Substitutions in a minibinder against an ArnR1-like winged helix-turn-helix protein

The target is an ArnR1-like winged helix-turn-helix domain-containing protein from Nitrososphaerota, and the sequence used may be a single domain of it. The site spans helices, strands and loops, and mixes aromatic side chains with charged ones.

Target sequence: MKNLTDEGIRNIILKEFYKRSKVKSENPKLHMYNFPELKEINNERIFENIKYLINENLVRGGIDQGENESFPWISRLTPLGIKLVEDEK

The starting binder, a helical protein of 68 residues: SERARRRFIERLLRRLERAAEEYPDSDDLEGYAAGIAWLASRGVLSEELREAIIRRLERILERARRAA

Backbone model:
Amino acid sequence: MKNLTDEGIRNIILKEFYKRSKVKSENPKLHMYNFPELKEINNERIFENIKYLINENLVRGGIDQGENESFPWISRLTPLGIKLVEDEK
Amino acid sequence: SERARRRFIERLLRRLERAAEEYPDSDDLEGYAAGIAWLASRGVLSEELREAIIRRLERILERARRAA
Repeated sequence: MKNLTDEGIRNIILKEFYKRSKVKSENPKLHMYNFPELKEINNERIFENIKYLINENLVRGGIDQGENESFPWISRLTPLGIKLVEDEK
Repeated sequence: SERARRRFIERLLRRLERAAEEYPDSDDLEGYAAGIAWLASRGVLSEELREAIIRRLERILERARRAA
């Protein structure tokens, strides 16, 4: 668990959004994007993996462009992303 | 830099505010807002500024929810 691969990072992100999709939340939880398992992973690596998930159509979201950086964000899992999480052993 | 990150976040906040006014029932508003909050939490910003950003995000989402 100390050494996370890119695939491991993506699985953590997918599983967290899957878990959140099953809970009927009355309050949008801005603190919910705290990924405890990713706490020590640098931002750039996490952002690249979010972009990967968006580009692979595993999550619904977008990538906003700035002059020197981009902002990838996730709203939910796609049906393909849900199936991938449910099929994982 | 902190200054560049603050300017970027302010631009993202303005985009969210416009989207919330135009599409208050959009499913994307919460995801975009949560992404901004996460960006603010993982940078060079002070805790006070991060909390101010989070409070602004919560107000934007609440206003959109009431308008939808």

All structures and binding effects described here come from computational prediction rather than measurement. Substituted positions always belong to the binder, and each variant is built on and compared with the best design so far.

The first variant changes L to E at position 12 and A to R at position 37. L12 rests against target F71, and A37 grazes target L30. Predicted affinity after these substitutions is greatly reduced, and the starting design stays. No reliable complex emerges, but a charge beside the F71 ring is plausibly a poor replacement for leucine.

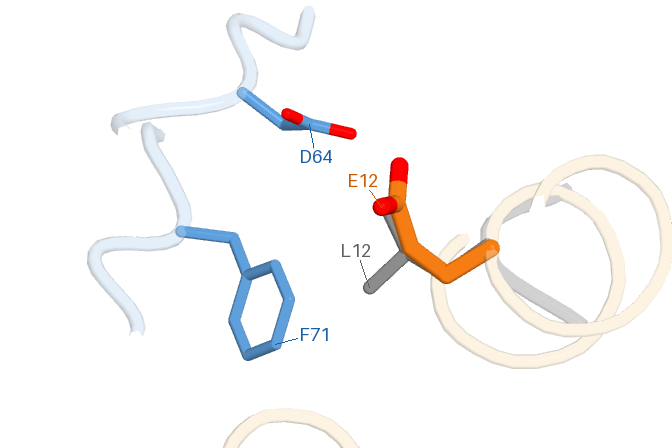
L to E at position 12, overlaid on the earlier pose near target D64 and F71, with the old side chain gray, the new one orange and target residues blue. Each close-up shows one of several predicted models, with close polar atoms joined by dashes; the text goes by what most predictions agree on, which may be fewer bonds.

Next come F to V at position 8, D to G at position 27 and R to I at position 65. F8 lies against target G66, E69, S70 and F71, D27 forms a salt bridge with target R76, and R65 brushes target P28. When these are modeled, the complex is strongly destabilized. The binder's placement is uncertain; losing the ring or the salt bridge could contribute.

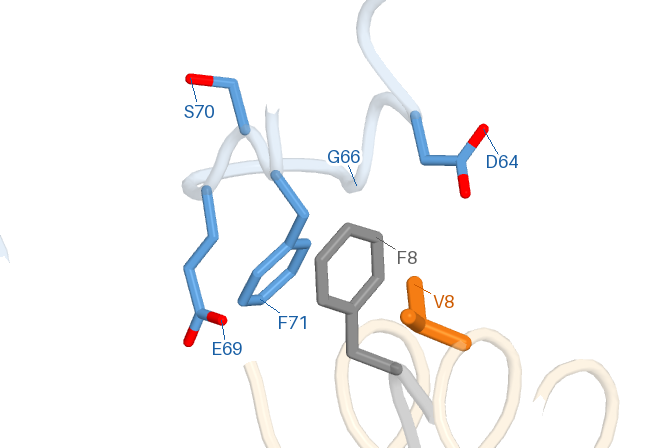
F to V at position 8, with target G66, E69, S70 and F71.

Another variant combines R to H at position 5, F to Y at position 8 and Y to I at position 32. R5 pairs with target E69, F8 meets target F71 and the preceding loop, and Y32 hydrogen-bonds to target D64 while touching F71 and W73. Predicted binding is diminished. Without a dependable pose, the cause cannot be assigned.

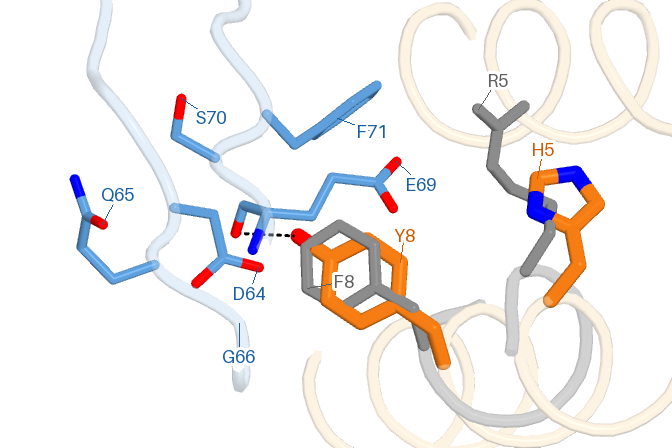
F to Y at position 8 and R to H at position 5, with target G66, E69 and F71.

E to R at position 17, D to P at position 27 and W to Y at position 38 follow. E17 has no lasting target contact, and D27 pairs with target R76. W38 sits among target Y33, F35, I46 and F47, hydrogen-bonding to the Y33 backbone. Together the substitutions are predicted to make a much tighter binder, which becomes the best design so far. P27 makes a backbone hydrogen bond with target S75, Y38 keeps target Y33, F35 and F47, and binder A37 gains target M32, while R17 stays unengaged. Proline may steady the binder's loop, although no substitution is isolated.

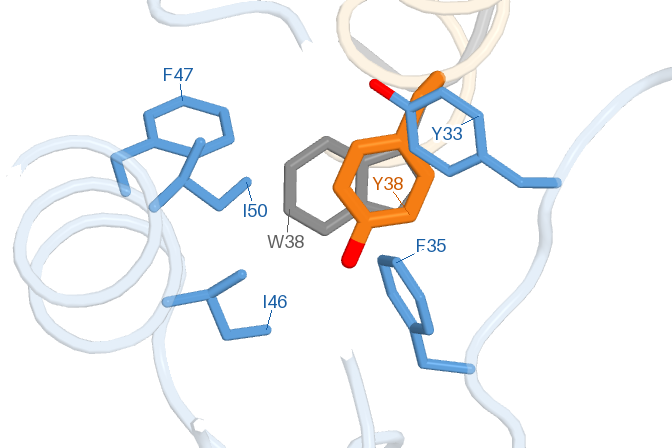
W to Y at position 38, with target Y33, F35, I46 and F47.

R to E at position 6 is paired with Y to W at position 38. R6 has no persistent partner, while Y38 touches target Y33, F35 and F47. In the modeled complex, this variant binds less favorably and is dropped. W38 meets only target I46 and F47, binder R11 loses its hydrogen bond to the target Q65 backbone, and binder L39 leaves target F71. Either the larger ring or the charge reversal could be responsible.

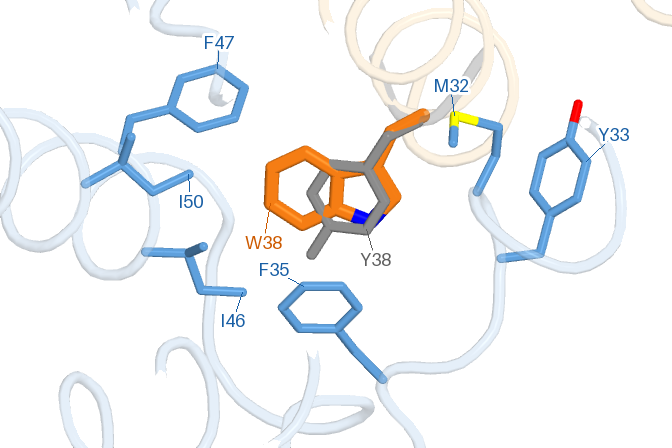
Y to W at position 38, with target Y33, F35, I46 and F47.

The next substitutions are Y to I at position 38, L to S at position 39 and E to P at position 62. Y38 occupies the target's aromatic cluster, L39 contacts target F47 and F71, and E62 has no regular contact. If we introduce them, we expect much looser binding. No trustworthy pose results, perhaps because nonpolar contact shrinks and proline disrupts the third helix.

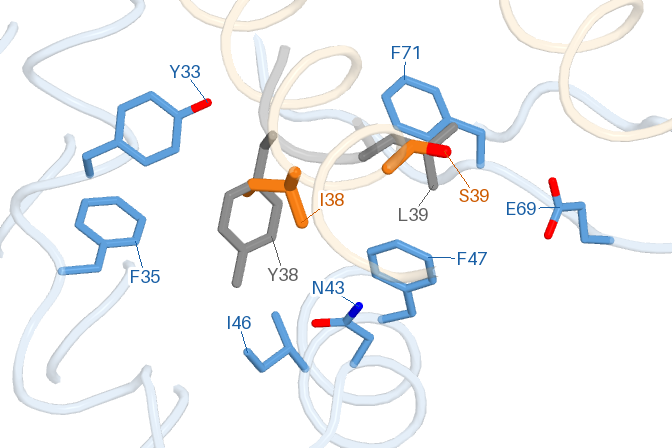
Y to I at position 38 and L to S at position 39, with target Y33, F35, F47 and F71.

G to S at position 35 accompanies A to V at position 37. G35 lies just within reach of target Y33, F71 and W73, and A37 rests on target M32. Computed affinity falls sharply. The complex is poorly defined, but this stretch of helix may sit too close to the target to accept added bulk.

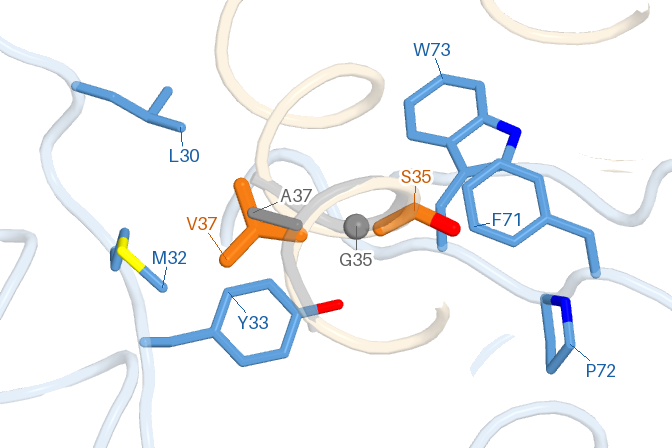
G to S at position 35 and A to V at position 37, overlaid on the earlier pose near target M32, Y33, F71 and W73.

E to D at position 30 and A to I at position 34 alter residues that respectively graze target L30 and contact target Y33. When they are modeled, the complex is greatly destabilized. I34 reaches target R20, L30 and Y33, and binder I54 gains target L30, but binder R11, A37 and Y38 lose target Q65, M32 and Y33, respectively. Isoleucine may make its own contacts by prying its neighbors away.

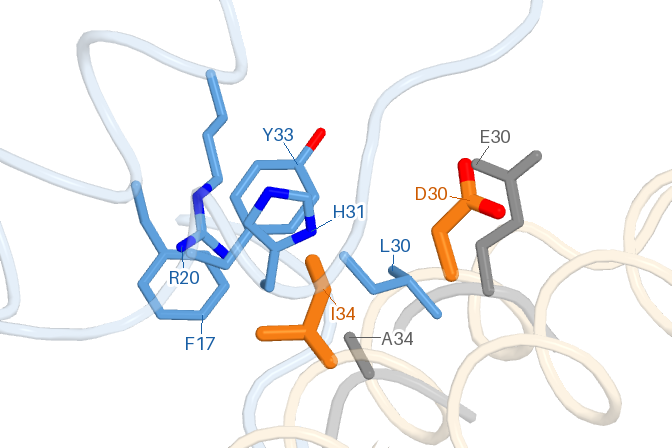
A to I at position 34 and E to D at position 30, with target R20, L30 and Y33.

The following variant carries L to Y at position 12, P to I at position 27 and E to T at position 58. L12 touches target D64 and F71, P27 has its backbone bond with target S75, and E58 hydrogen-bonds to the target L30 backbone. Predicted binding is greatly diminished. There is no credible pose to explain why.

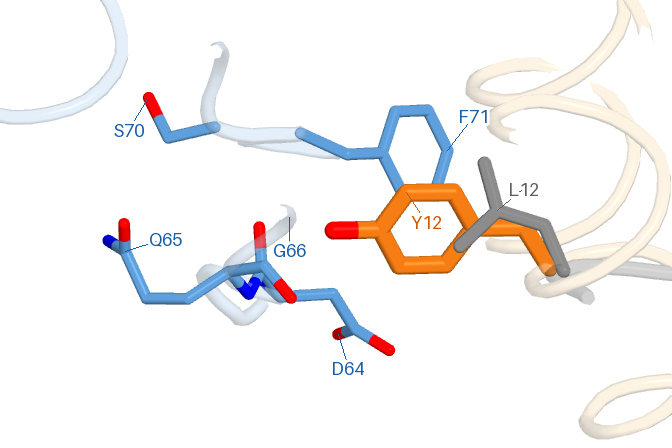
L to Y at position 12, overlaid on the earlier pose near target D64 and F71.

R to P at position 5, L to E at position 39 and I to V at position 54 come together. R5 pairs with target E69, L39 lies against target F47 and F71, and I54 meets target M32. The predicted result is a much looser binder. P5 disengages, E39 retains only target F71, V54 merely skims target L30, and binder Y38 loses target F47. A carboxylate probably suits this aromatic surface poorly, though all three changes may matter.

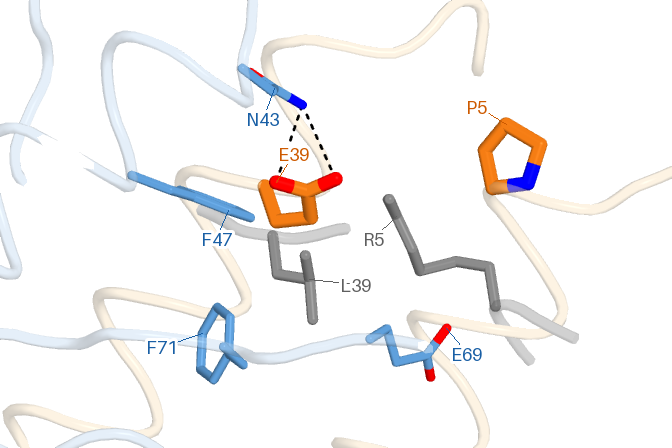
L to E at position 39 and R to P at position 5, with target F47, E69 and F71.

S to D at position 26 is combined with Y to W at position 38. S26 has no stable contact, and Y38 touches target Y33, F35 and F47. In the modeled complex, this variant binds far more favorably and becomes the best design so far. W38 keeps those partners and adds target I46, while D26 only brushes target R76. The pose shifts: binder P27 gains target R60, A34 gains target M32, and R42 bonds to the target K39 backbone. Meanwhile, R5 loses its salt bridge and F8 leaves target Q65 and G66. Since the same tryptophan fared worse alongside binder E6, it cannot take sole credit; attraction between D26 and the target's nearby arginines may help.

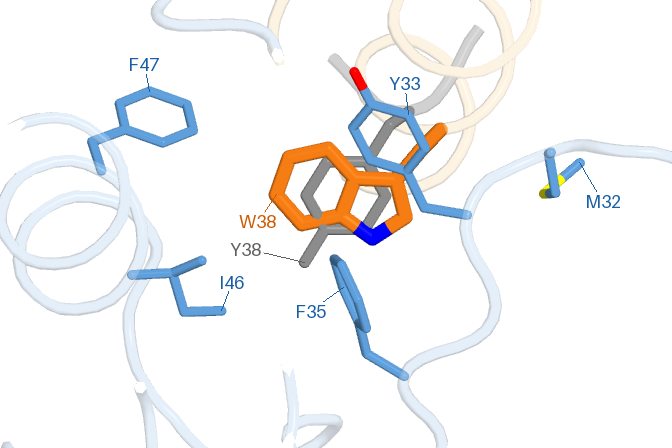
Y to W at position 38, with target M32, Y33, F35, I46 and F47.

Y to T at position 32 and E to G at position 48 are tried next. Y32 hydrogen-bonds to target D64 and leans on target W73, and E48 bonds to the backbone of target E67, N68 and E69. If we introduce both, we expect far looser binding. The placement is unresolved, but threonine lacks tyrosine's reach and glycine has no side chain to hold the loop.

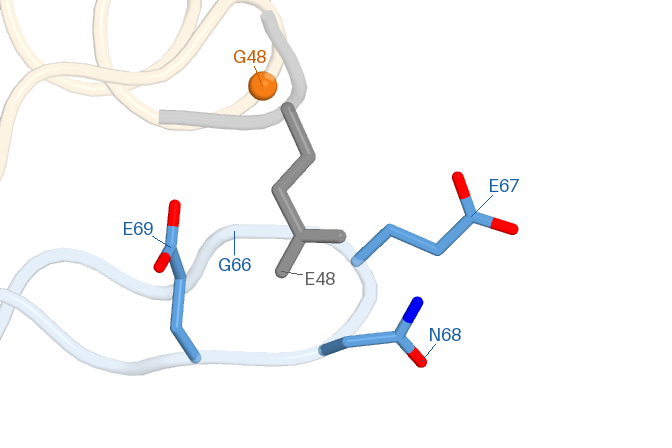
E to G at position 48, with target G66, E67, N68 and E69.

R to P at position 42 comes with E to S at position 48. R42 hydrogen-bonds to target N43 and the backbone of target L38, K39 and I41, while E48 holds the target loop from G66 to E69. Predicted affinity is greatly reduced. Neither new residue keeps a lasting contact, and the pose shifts, returning binder R5 and F8 to that loop. Lost hydrogen bonds and helix strain from proline are plausible causes.

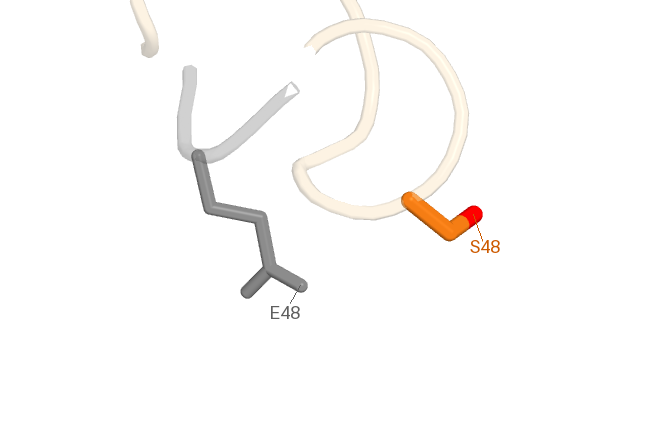
E to S at position 48, with the old binder overlaid on the new pose and no target residue near enough to draw.

Another variant has R to W at position 17, L to R at position 39 and R to V at position 42. R17 grazes target P28, L39 contacts target F47 and F71, and R42 bonds to target N43 and the preceding loop. When these are modeled, the complex is strongly destabilized. In a shifted pose, W17 is unengaged, V42 only touches target N43, and R39 keeps the aromatic contacts while bonding to target E69 and S70. Its new salt bridge apparently cannot offset the losses, which include the hydrogen bond from binder G31 to target Y33.

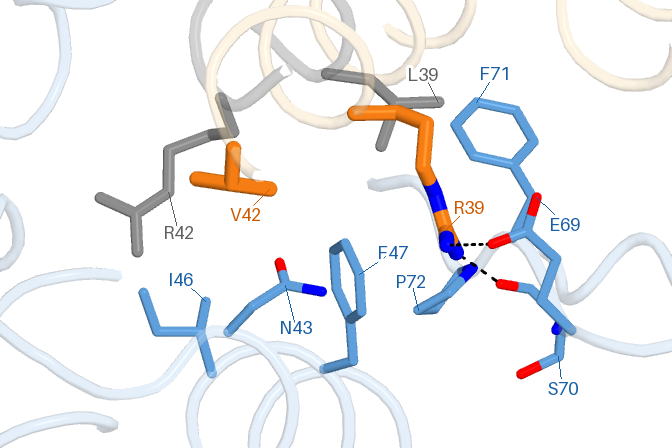
R to V at position 42 and L to R at position 39, with target N43, F47, E69 and F71.

R to S at position 42 and E to H at position 48 replace the residues holding the target loops around K39 and N68. Predicted binding is greatly diminished. S42 makes only a backbone hydrogen bond with target N43, H48 has no steady partner, and a shift in pose parts binder D28 from target R60. This suggests that one or both original side chains help set the binder's orientation.

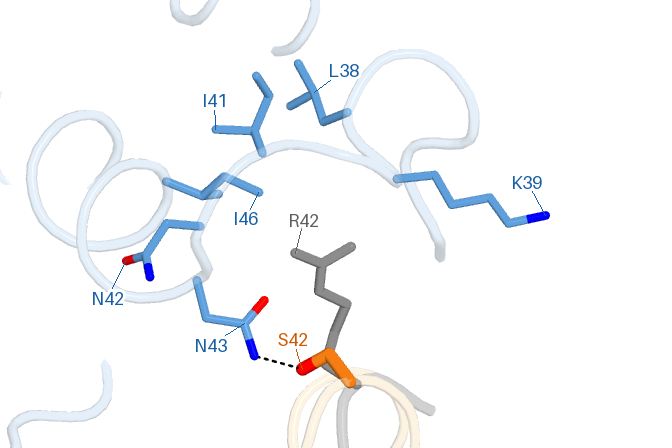
R to S at position 42, with target L38, K39, I41 and N43.

I to W at position 36 is paired with R to N at position 42. I36 rests against target F71, and R42 bonds to target L38, K39, I41 and N43. The pair is predicted to make a much looser binder. No reliable pose is available; tryptophan may crowd the interface, and asparagine is probably too short to stand in for arginine.

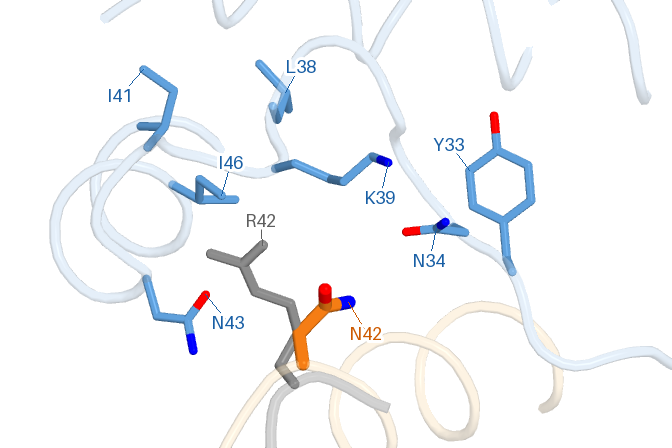
R to N at position 42, with target L38, K39, I41 and N43.

The best design overall carries E to R at position 17, S to D at position 26 and D to P at position 27, with the original W38 restored. It is predicted to bind far better than the start, with a confidently modeled interface.

Final sequence: SERARRRFIERLLRRLRRAAEEYPDDPDLEGYAAGIAWLASRGVLSEELREAIIRRLERILERARRAA

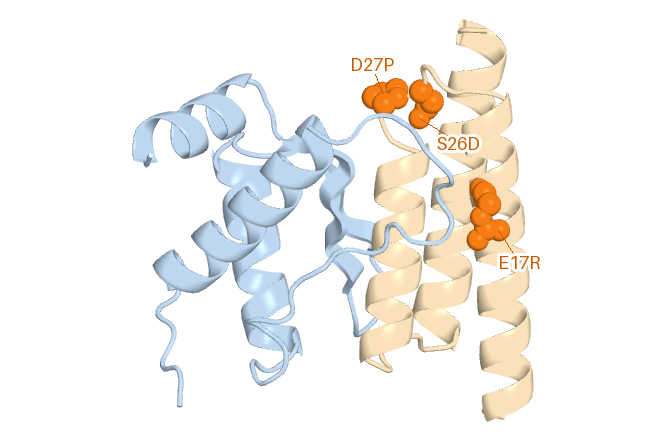
The final complex, with the target pale blue, the binder pale orange and side chains that differ from the start as orange spheres.

The predictions favor a second helix that presents nonpolar side chains to the target's aromatic surface: an aromatic ring at position 38 for target Y33, F35 and F47, aliphatic I36 and L39 for target F71, and Y32 for target W73 and D64. Small residues appear to suit binder positions 34, 35 and 37. Around this core, the favored design uses long polar side chains, R42 and E48, to hydrogen-bond to target loop backbones. Its D26, P27 and D28 face target R60, S75 and R76, and its R56 pairs with target D64.

Because substitutions came in groups, these preferences remain inferences. The predictions argue against adding bulk at positions 34 to 37, placing charged or small polar residues at 39 or a charge at 12, shortening residues 32, 42 or 48, and putting proline in the helices.